# An antibody Fv against an actinomycete cold shock protein

The binder covers a face of this CspA family cold shock protein where aromatic side chains lie exposed on β-strands, bordered by loops rich in arginine and lysine. Every structure here is computed, and every verdict on binding comes from a prediction about the interface, with nothing measured.

Target sequence: MPDEALLTGAVKWFHRDRGYGFITRDDGGPDVFLHYSALPDSCRNAFRRRIVDTAQRVQFRVIQERKGPLAAEVQLLAGGTK

Starting Fv: VH: QVQLVQSGAEVKKPGSSVKVSCKASGGDSIYLDLSWVRQAPGQGLEWMGWILDFIDTTNYAQKFQGRVIITADESSNTAYMELNSLKSEDTAVYYCAKYDIPPPGSSEGYDPRESVIWGQGTMVTVSS VL: DIVLTQTPLSLPVSLGDQASISCRSSQSLDDDDGDTDLHWYLQKPGQSPKLLIYKVSNRASGVPDRFSGSGSGTDFTLKISRVEAEDLGVYFCSQSDDGGNQTFGAGTKLELK

This is the structural model for those sequences.
């Protein structure tokens, strides 16, 4: 079965109104599309929106879609800040 | 710069359907992500629905649920809005609109001051 | 459903006046991080709407600094410090949620006395 190794990266940007953005991969691969539905429930704010900030460190899997790579099973990483 | 060009004006009879197109051109966008908004003469703006074709997701305003179908054709970079069972109250200018966002692979980060791009509008007149 | 109520619906002005337009939401639009998806558009006669202010107070590219937005919770305001002829038209507030749903206020027509 295919190896769906977990990858790491950082949120490049996230458009809160439209609920999507991109992740920059640590391994130098192509940017990965991030839809809010792939974010964990811990990303919900007080108004039930799942959002994430620019530069947030993440762990994720990639699903290849017809238009490009899509992030799945995204987890927030505790990491270097400030 | 992305530009949105819509199909021409239409005159329709009650009970019929209309399909308005919105072609995105210019810029480097390789996917369709846009909303449809209408404006009856002398009235305000009314959101109808939205499509994100990257993941085949649509969302429709409750008022139009069951009457509106929003689709995209990736090969022509064109989105469509079809409104069925037309009534005289559906007489309006129909707009497509999207945020102008950087394409995948760009080195640009998201700037919250990014503009919204609107099509020129399509007048649909429903009359007996 | 969120309802946006704009007042006034018509605002007659003289050129050079200060103008103030209100948008009231039926529910608070604030979230935990202080980002509020409340936006303002101007539609000039015969034109498509154009974004003026996004996220309460941020001017879109090319918008003059005589336009300012403010507010929080349920109450939001657009101000024009000195009305010019090119500012005439209909102003709409809008809000969006994380599903991409939008609602618009009914509009405020800024017109000459």
């Amino acid at each position: 079965m295919p190896d769906e190794a977990l990858l790491t990266g950082a949120v490049k940007w996230f458009h809160r109104d439209r609920g999507y953005g991109f992740i920059t991969r640590d391994d130098g691969g192509p940017d990965v599309f991030l839809h809010y539905s792939a974010l964990p429930d811990s990303c919900r704010n007080a108004f039930r929106r799942r959002i994430v900030d620019t530069a947030q460190r993440v762990q994720f899997r990639v699903i290849q879609e017809r238009k490009g790579p899509l992030a799945a099973e995204v987890q927030l990483l505790a990491g270097g800040t400030k | 710069q992305v530009q949105l060009v819509q199909s021409g004006a239409e005159v329709k009879k009650p009970g019929s359907s209309v399909k308005v197109s919105c072609k995105a051109s210019g810029g480097d966008s390789i996917y369709l992500d846009l909303s449809w908004v209408r404006q009856a003469p002398g009235q305000g703006l009314e959101w109808m629905g939205w499509i994100l074709d990257f993941i085949d997701t649509t969302n429709y305003a409750q008022k139009f649920q069951g009457r509106v179908i929003i689709t995209a054709d990736e090969s022509s970079n064109t989105a469509y809005m079809e409104l069925n069972s037309l009534k005289s109250e559906d007489t309006a200018v129909y707009y497509c609109a999207k945020y102008d966002i950087p394409p995948p692979g760009s080195s640009e980060g998201y700037d919250p001051r990014e503009s919204v791009i609107w099509g020129q509008g399509t007048m649909v007149t429903v009359s007996s | 459903d969120i309802v946006l109520t704009q007042t006034p619906l018509s605002l007659p002005v003289s050129l050079g006046d200060q103008a103030s337009i209100s948008c009231r939401s039926s529910q608070s639009l604030d979230d935990d991080d202080g980002d509020t998806d409340l936006h303002w558009y101007l539609q000039k006669p015969g034109q498509s709407p154009k974004l003026l202010i996004y996220k309460v107070s941020n001017r879109a590219s090319g918008v003059p600094d005589r336009f300012s937005g403010s507010g929080s919770g349920t109450d939001f305001t657009l101000k024009i410090s000195r009305v010019e002829a090119e500012d005439l038209g209909v102003y709409f507030c809008s809000q969006s949620d994380d599903g991409g749903n939008q609602t618009f206020g009914a509009g405020t027509k800024l017109e000459l006395k």

Numbering runs sequentially along each chain. The heavy chain starts out over target W13, Y20, F22 and F33, reaching R18 and K67, while acidic light-chain loops face target R16 and R49. Each design is built on the current lead, initially this Fv, and compared with it.

## The aromatic patch

The heavy Y31R + L52K design is predicted to bind far less tightly than the current lead. Heavy Y31 in CDR-H1 normally rests on target Y20 and F22, and heavy L52 in CDR-H2 on target Y20 and F33. The variant has no reliable pose, so its contacts are unknown. Plausibly, two positive side chains are poor substitutes for nonpolar packing on an already basic surface.

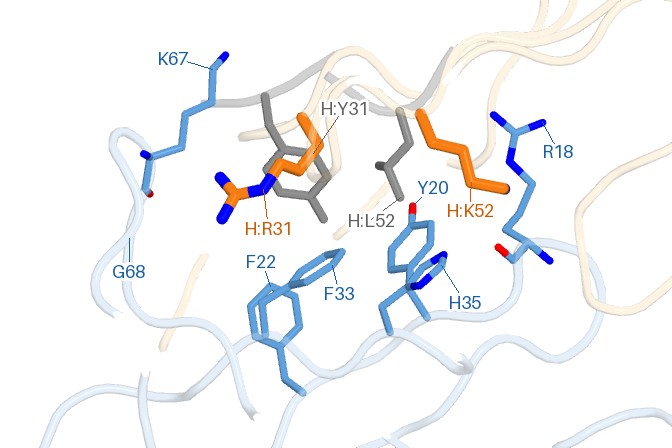
Heavy Y31R + L52K laid onto the earlier pose near target Y20, F22 and F33, with old side chains gray, new ones orange and target residues blue. In every panel, a dashed line is a polar contact in that particular model; some don't hold up in repeat predictions, and the text doesn't count them.

Following heavy Y31F + L52F + S106Y + Y110N, the complex shows impaired predicted binding. In CDR-H3, heavy S106 had made a backbone hydrogen bond to target K12, and heavy Y110 had covered target W13 and H15. Again the pose is too uncertain to read. Positions 31 and 52 stay hydrophobic, so their altered shape or the loss of the ring at 110 could be responsible.

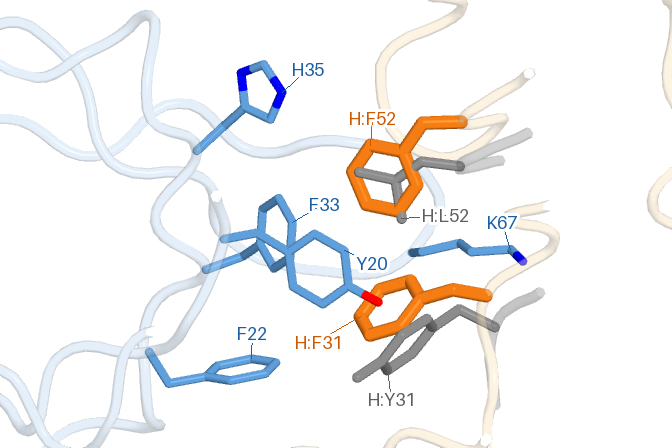
Heavy Y31F and L52F with target Y20, F22 and F33.

Against the target, heavy L52M + I101T with light D30Y + D33Q performs worse than the current lead in the prediction. Heavy I101 in CDR-H3 had packed against target W13 and Y20. In CDR-L1, light D30 had touched target F47, and light D33 had paired with target R16 while lying near the like-charged target D53. No dependable pose emerges, though giving up nonpolar bulk and a salt bridge could both be costly.

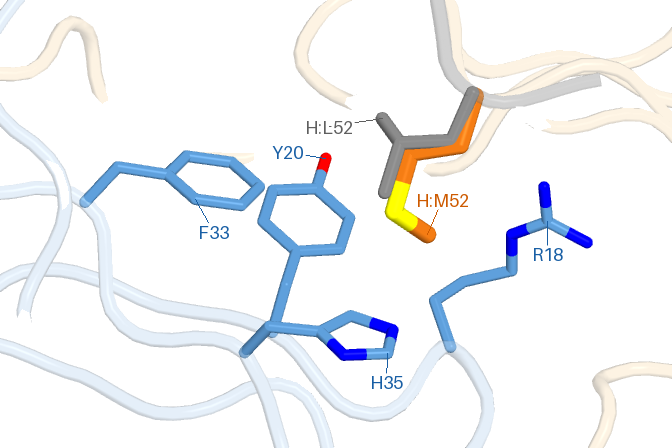
Heavy L52M beside target Y20, F33 and H35.

## The light chain and the loops around target R16 and R49

The light D37Y + D98Y design is predicted to bind more tightly and becomes the current lead. Light D37 in CDR-L1 had a salt bridge to target R49 but sat close to the negative target D17; the tyrosine instead packs against target R16 and D17. In CDR-L3, light D98 had only leaned on target R49, whereas Y98 also reaches target G19 and Y36 and hydrogen-bonds to the backbone of target R50.

Light D31 now pairs with target R49, so that charge still has a partner. Relieved repulsion and broader packing probably both help, but the replacements cannot be credited separately.

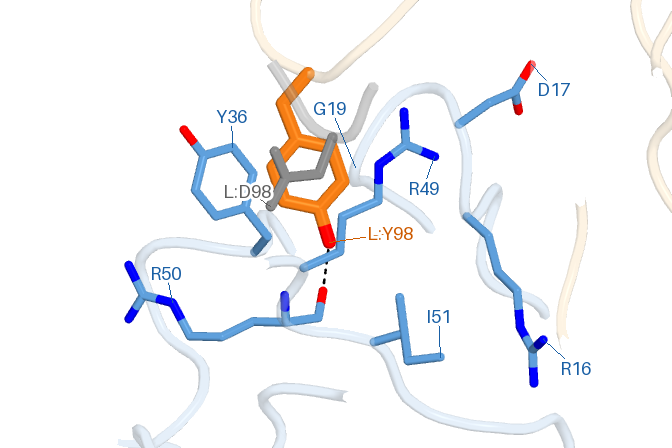
Light D98Y among target G19, Y36, R49 and R50.

## The heavy chain from target H15 and R18 across to K67

Following heavy D33E + R113Y, predicted binding is essentially unchanged, and the current lead stays. In CDR-H1, heavy E33 does what the aspartate did, forming a salt bridge with target R18 and both hydrogen bonding and packing with target Y20. Heavy R113 in CDR-H3 had grazed target H15, while the tyrosine packs on and hydrogen-bonds to target D17. Some heavy-chain packing along target R66 to G68 disappears, perhaps offsetting that gain.

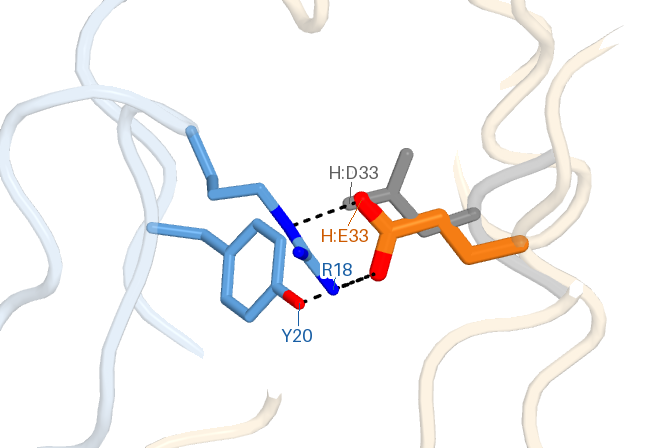
Heavy D33E with target R18 and Y20.

Against the target, heavy Y99F + P112L is computed to be on par with the current lead and is not kept. Both positions lie in CDR-H3. Heavy F99 packs against target R18 as the tyrosine did, and heavy L112 takes over the proline's contact with target H15. The hydroxyl at 99 appears dispensable in this setting, as long as a ring remains.

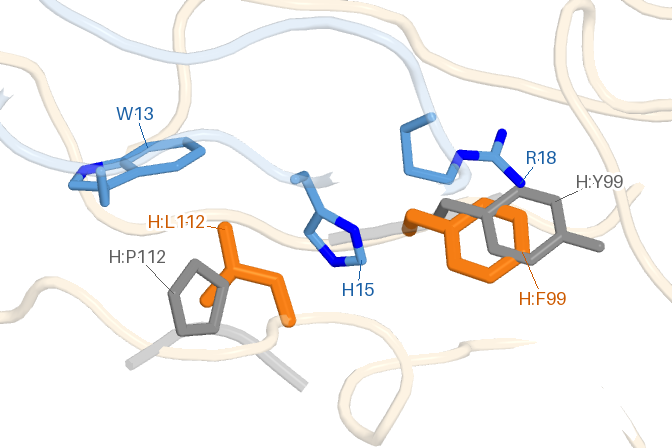
Heavy Y99F + P112L with target W13, H15 and R18.

The heavy F54D + Y99R design is expected to bind much less tightly than the current lead. Heavy F54 in CDR-H2 had nestled among target F33, E65, K67, G68 and L70, and heavy Y99 had lain against target R18. The variant cannot be placed with confidence. Chemically, both replacements look awkward: one brings an acid to a partly hydrophobic site beside a glutamate, and the other sets arginine against arginine.

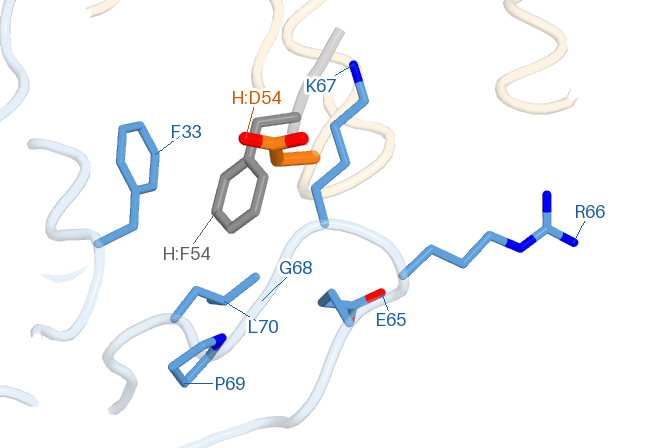
Heavy F54D with target F33 and the stretch from E65 to L70.

Following heavy F54I + E108P with light S96D + G99E, the complex shows improved predicted binding, making this the current lead. Heavy I54 touches less than the phenylalanine did, but keeps target F33 and E65. In CDR-H3, heavy E108 had only brushed target K12, whereas the proline packs on target W13.

Neither CDR-L3 position had a steady contact before. Now light D96 just reaches target R49, and the backbone of light E99 hydrogen-bonds to target Y36. Extra negative charge may suit this basic region, although no single replacement is shown to cause the gain. Position 54 evidently accommodates a smaller hydrophobic residue.

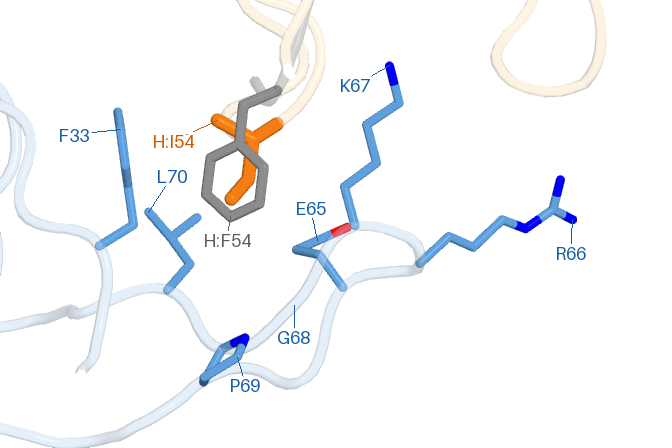
Heavy F54I with target F33, E65, K67 and L70.

Against the target, heavy D33L + P112D is predicted to outperform the current lead, and it takes over. Heavy L33 gives up the aspartate's salt bridge to target R18 and packs against both R18 and target Y20. Heavy D112 only skims target H15, where the proline had packed.

Meanwhile, heavy E114 picks up a salt bridge with target R18, despite lying near target D17. A reasonable reading is that leucine covers the nonpolar parts of the arginine and tyrosine while another acid satisfies the charge, though D112 may also contribute.

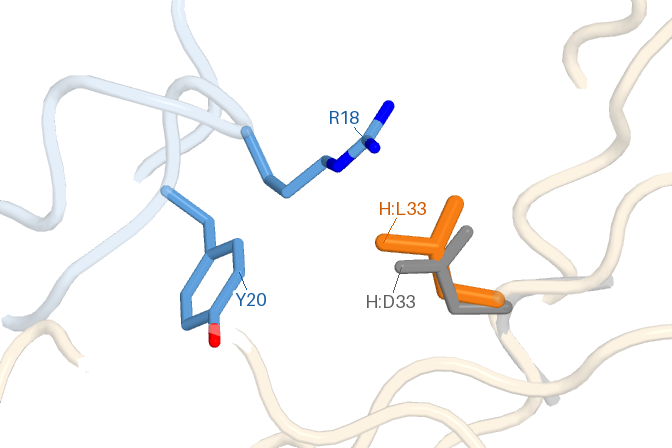
Heavy D33L with target R18 and Y20.

The heavy Y99R + E114T design is modelled as binding far less tightly than the current lead. Heavy Y99 had both packed against and hydrogen-bonded to target R18; the arginine still touches it but brings a like charge. Heavy T114 has no steady contact, so that CDR-H3 salt bridge is gone, and heavy L33 loses target R18 and Y20. Adding a positive charge while removing a negative one probably makes this site inhospitable to R18.

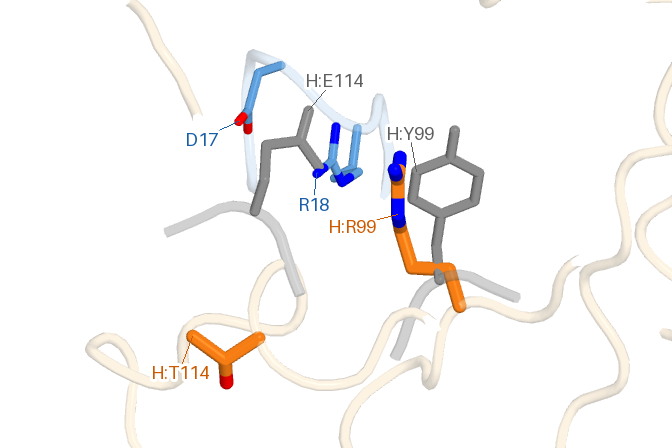
Heavy Y99R + E114T near target D17 and R18.

Following heavy Y31E + D53L, predicted binding is severely impaired. Heavy Y31 had covered target F22 and F33, but the glutamate leaves them and barely reaches target K67. Heavy D53 in CDR-H2 had packed against and formed a salt bridge with K67, while the leucine finds no stable partner. Neighbouring heavy I30 also loses K67. The chemistry seems backwards, with a charge where rings need covering and a hydrocarbon where a lysine needs pairing.

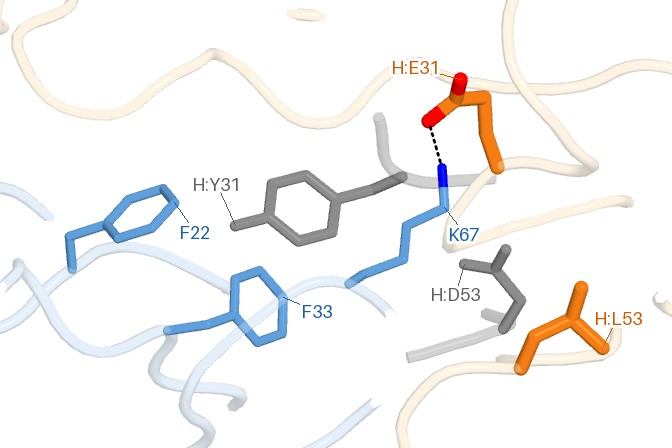
Heavy Y31E + D53L with target F22, F33 and K67.

## CDR-H3 and its neighbours over target W13, R18 and Y20

Against the target, heavy P102L with light D97I performs far worse than the current lead in the prediction. Heavy L102 in CDR-H3 keeps the proline's packing on target W13 and Y20 and adds a backbone hydrogen bond to Y20. In CDR-L3, light I97 trades a backbone hydrogen bond to target R49 for packing on target F47.

Those local contacts hardly explain so large a drop. However, heavy Y31 loses target F22, and heavy L33 loses target R18 and Y20, suggesting a wider shift in fit.

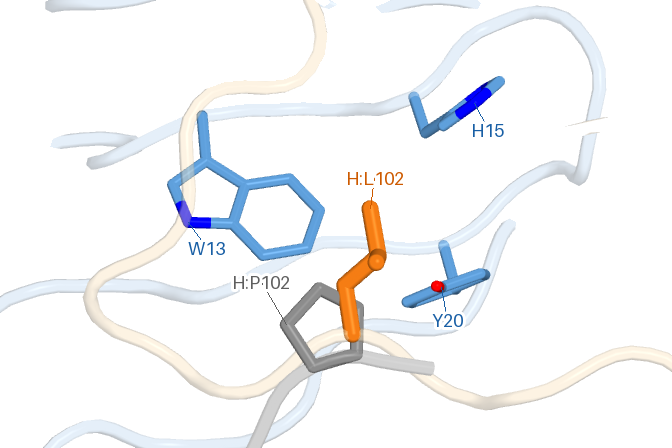
Heavy P102L with target W13, H15 and Y20.

The heavy Y99R + P102L design is predicted to bind much more weakly than the current lead. Heavy R99 makes only glancing contact with target D17 and R18, where the tyrosine had held R18. Heavy L102 gives up the proline's packing on target W13 and scarcely touches target Y20 and F22. Heavy Y31 and L33 lose the same partners again. Proline's rigidity may help position this loop, but Y99R has also featured in large losses without P102L.

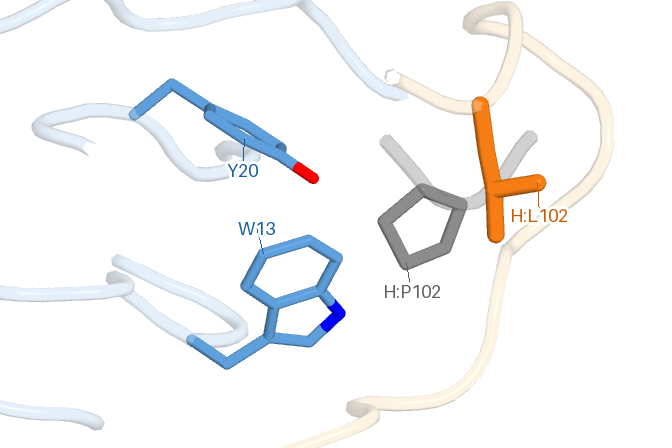
Heavy P102L with target W13 and Y20.

Following heavy L33E + P102L, the complex shows greatly impaired predicted binding. In place of the leucine's purely nonpolar contacts, heavy E33 forms a salt bridge with target R18 and hydrogen-bonds to target Y20, still packing against it. Heavy L102 only brushes target W13 and F22, and heavy L52 loses target F33. Glutamate at 33 was tolerated earlier, though as a replacement for aspartate. Suspicion therefore falls on P102L, which is never tested alone, and losing L33 may add to the cost.

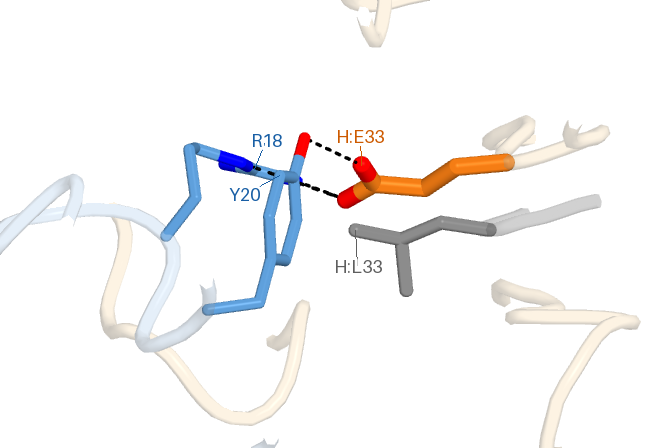
Heavy L33E with target R18 and Y20.

Against the target, heavy T57L + R113Y is computed to perform about as well as the current lead, which stays. Heavy T57 in CDR-H2 had no steady contact, and the leucine only grazes target H35 and S37. Heavy Y113 packs on target D17 and R18, where the arginine had skimmed target H15. Heavy L33 loses target Y20, so once more the added contacts at 113 come with losses elsewhere and no clear benefit.

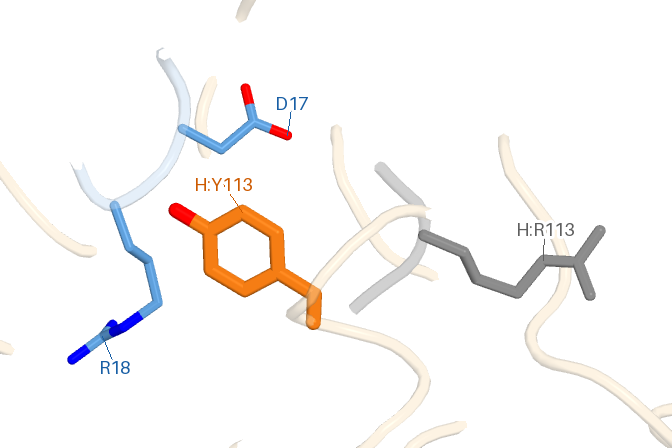
Heavy R113Y near target D17 and R18, with the old binder laid onto the new pose.

## The interface as a whole

The best design carries heavy D33L + F54I + E108P + P112D and light D37Y + S96D + D98Y + G99E. It is predicted to bind far better than the starting Fv, with moderate confidence in the modelled interface.

Final Fv: VH: QVQLVQSGAEVKKPGSSVKVSCKASGGDSIYLLLSWVRQAPGQGLEWMGWILDIIDTTNYAQKFQGRVIITADESSNTAYMELNSLKSEDTAVYYCAKYDIPPPGSSPGYDDRESVIWGQGTMVTVSS VL: DIVLTQTPLSLPVSLGDQASISCRSSQSLDDDDGDTYLHWYLQKPGQSPKLLIYKVSNRASGVPDRFSGSGSGTDFTLKISRVEAEDLGVYFCSQDDYEGNQTFGAGTKLELK

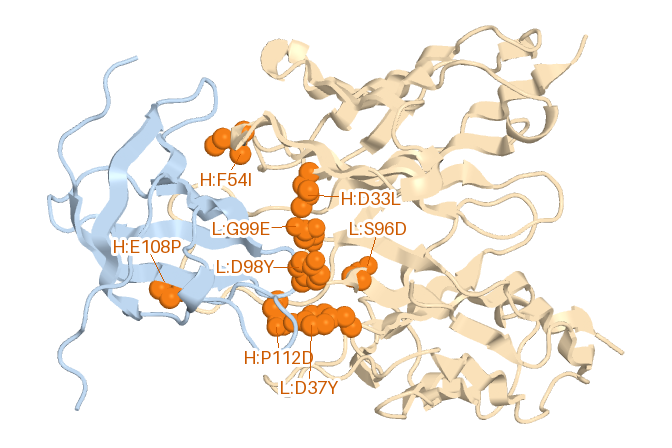
The whole final complex, with the target pale blue, the binder pale orange and side chains that differ from the start as orange spheres.

Because replacements always came in groups, the preferences at individual positions are inferences. The predictions favor nonpolar cover over target W13, Y20, F22 and F33, supplied by tyrosine at heavy 31, leucine at 33 and 52, isoleucine at 54 and 101, and proline at 102. Around target R18, they favor an aromatic ring at heavy 99 with acids nearby, at heavy 114 and light 96.

The other basic residues pair with acids too: target K67 with heavy D53, target R16 with light D35, and target R49 with light D31. At light 37 and 98, however, the predictions favor tyrosines, which pack against target D17, R48 and R49.

They disfavor designs that put charges at heavy 31, 52 or 54, set an arginine against target R18, remove the acids serving target R18 or K67, or replace heavy P102 with leucine, even when the new side chain appears to fit locally.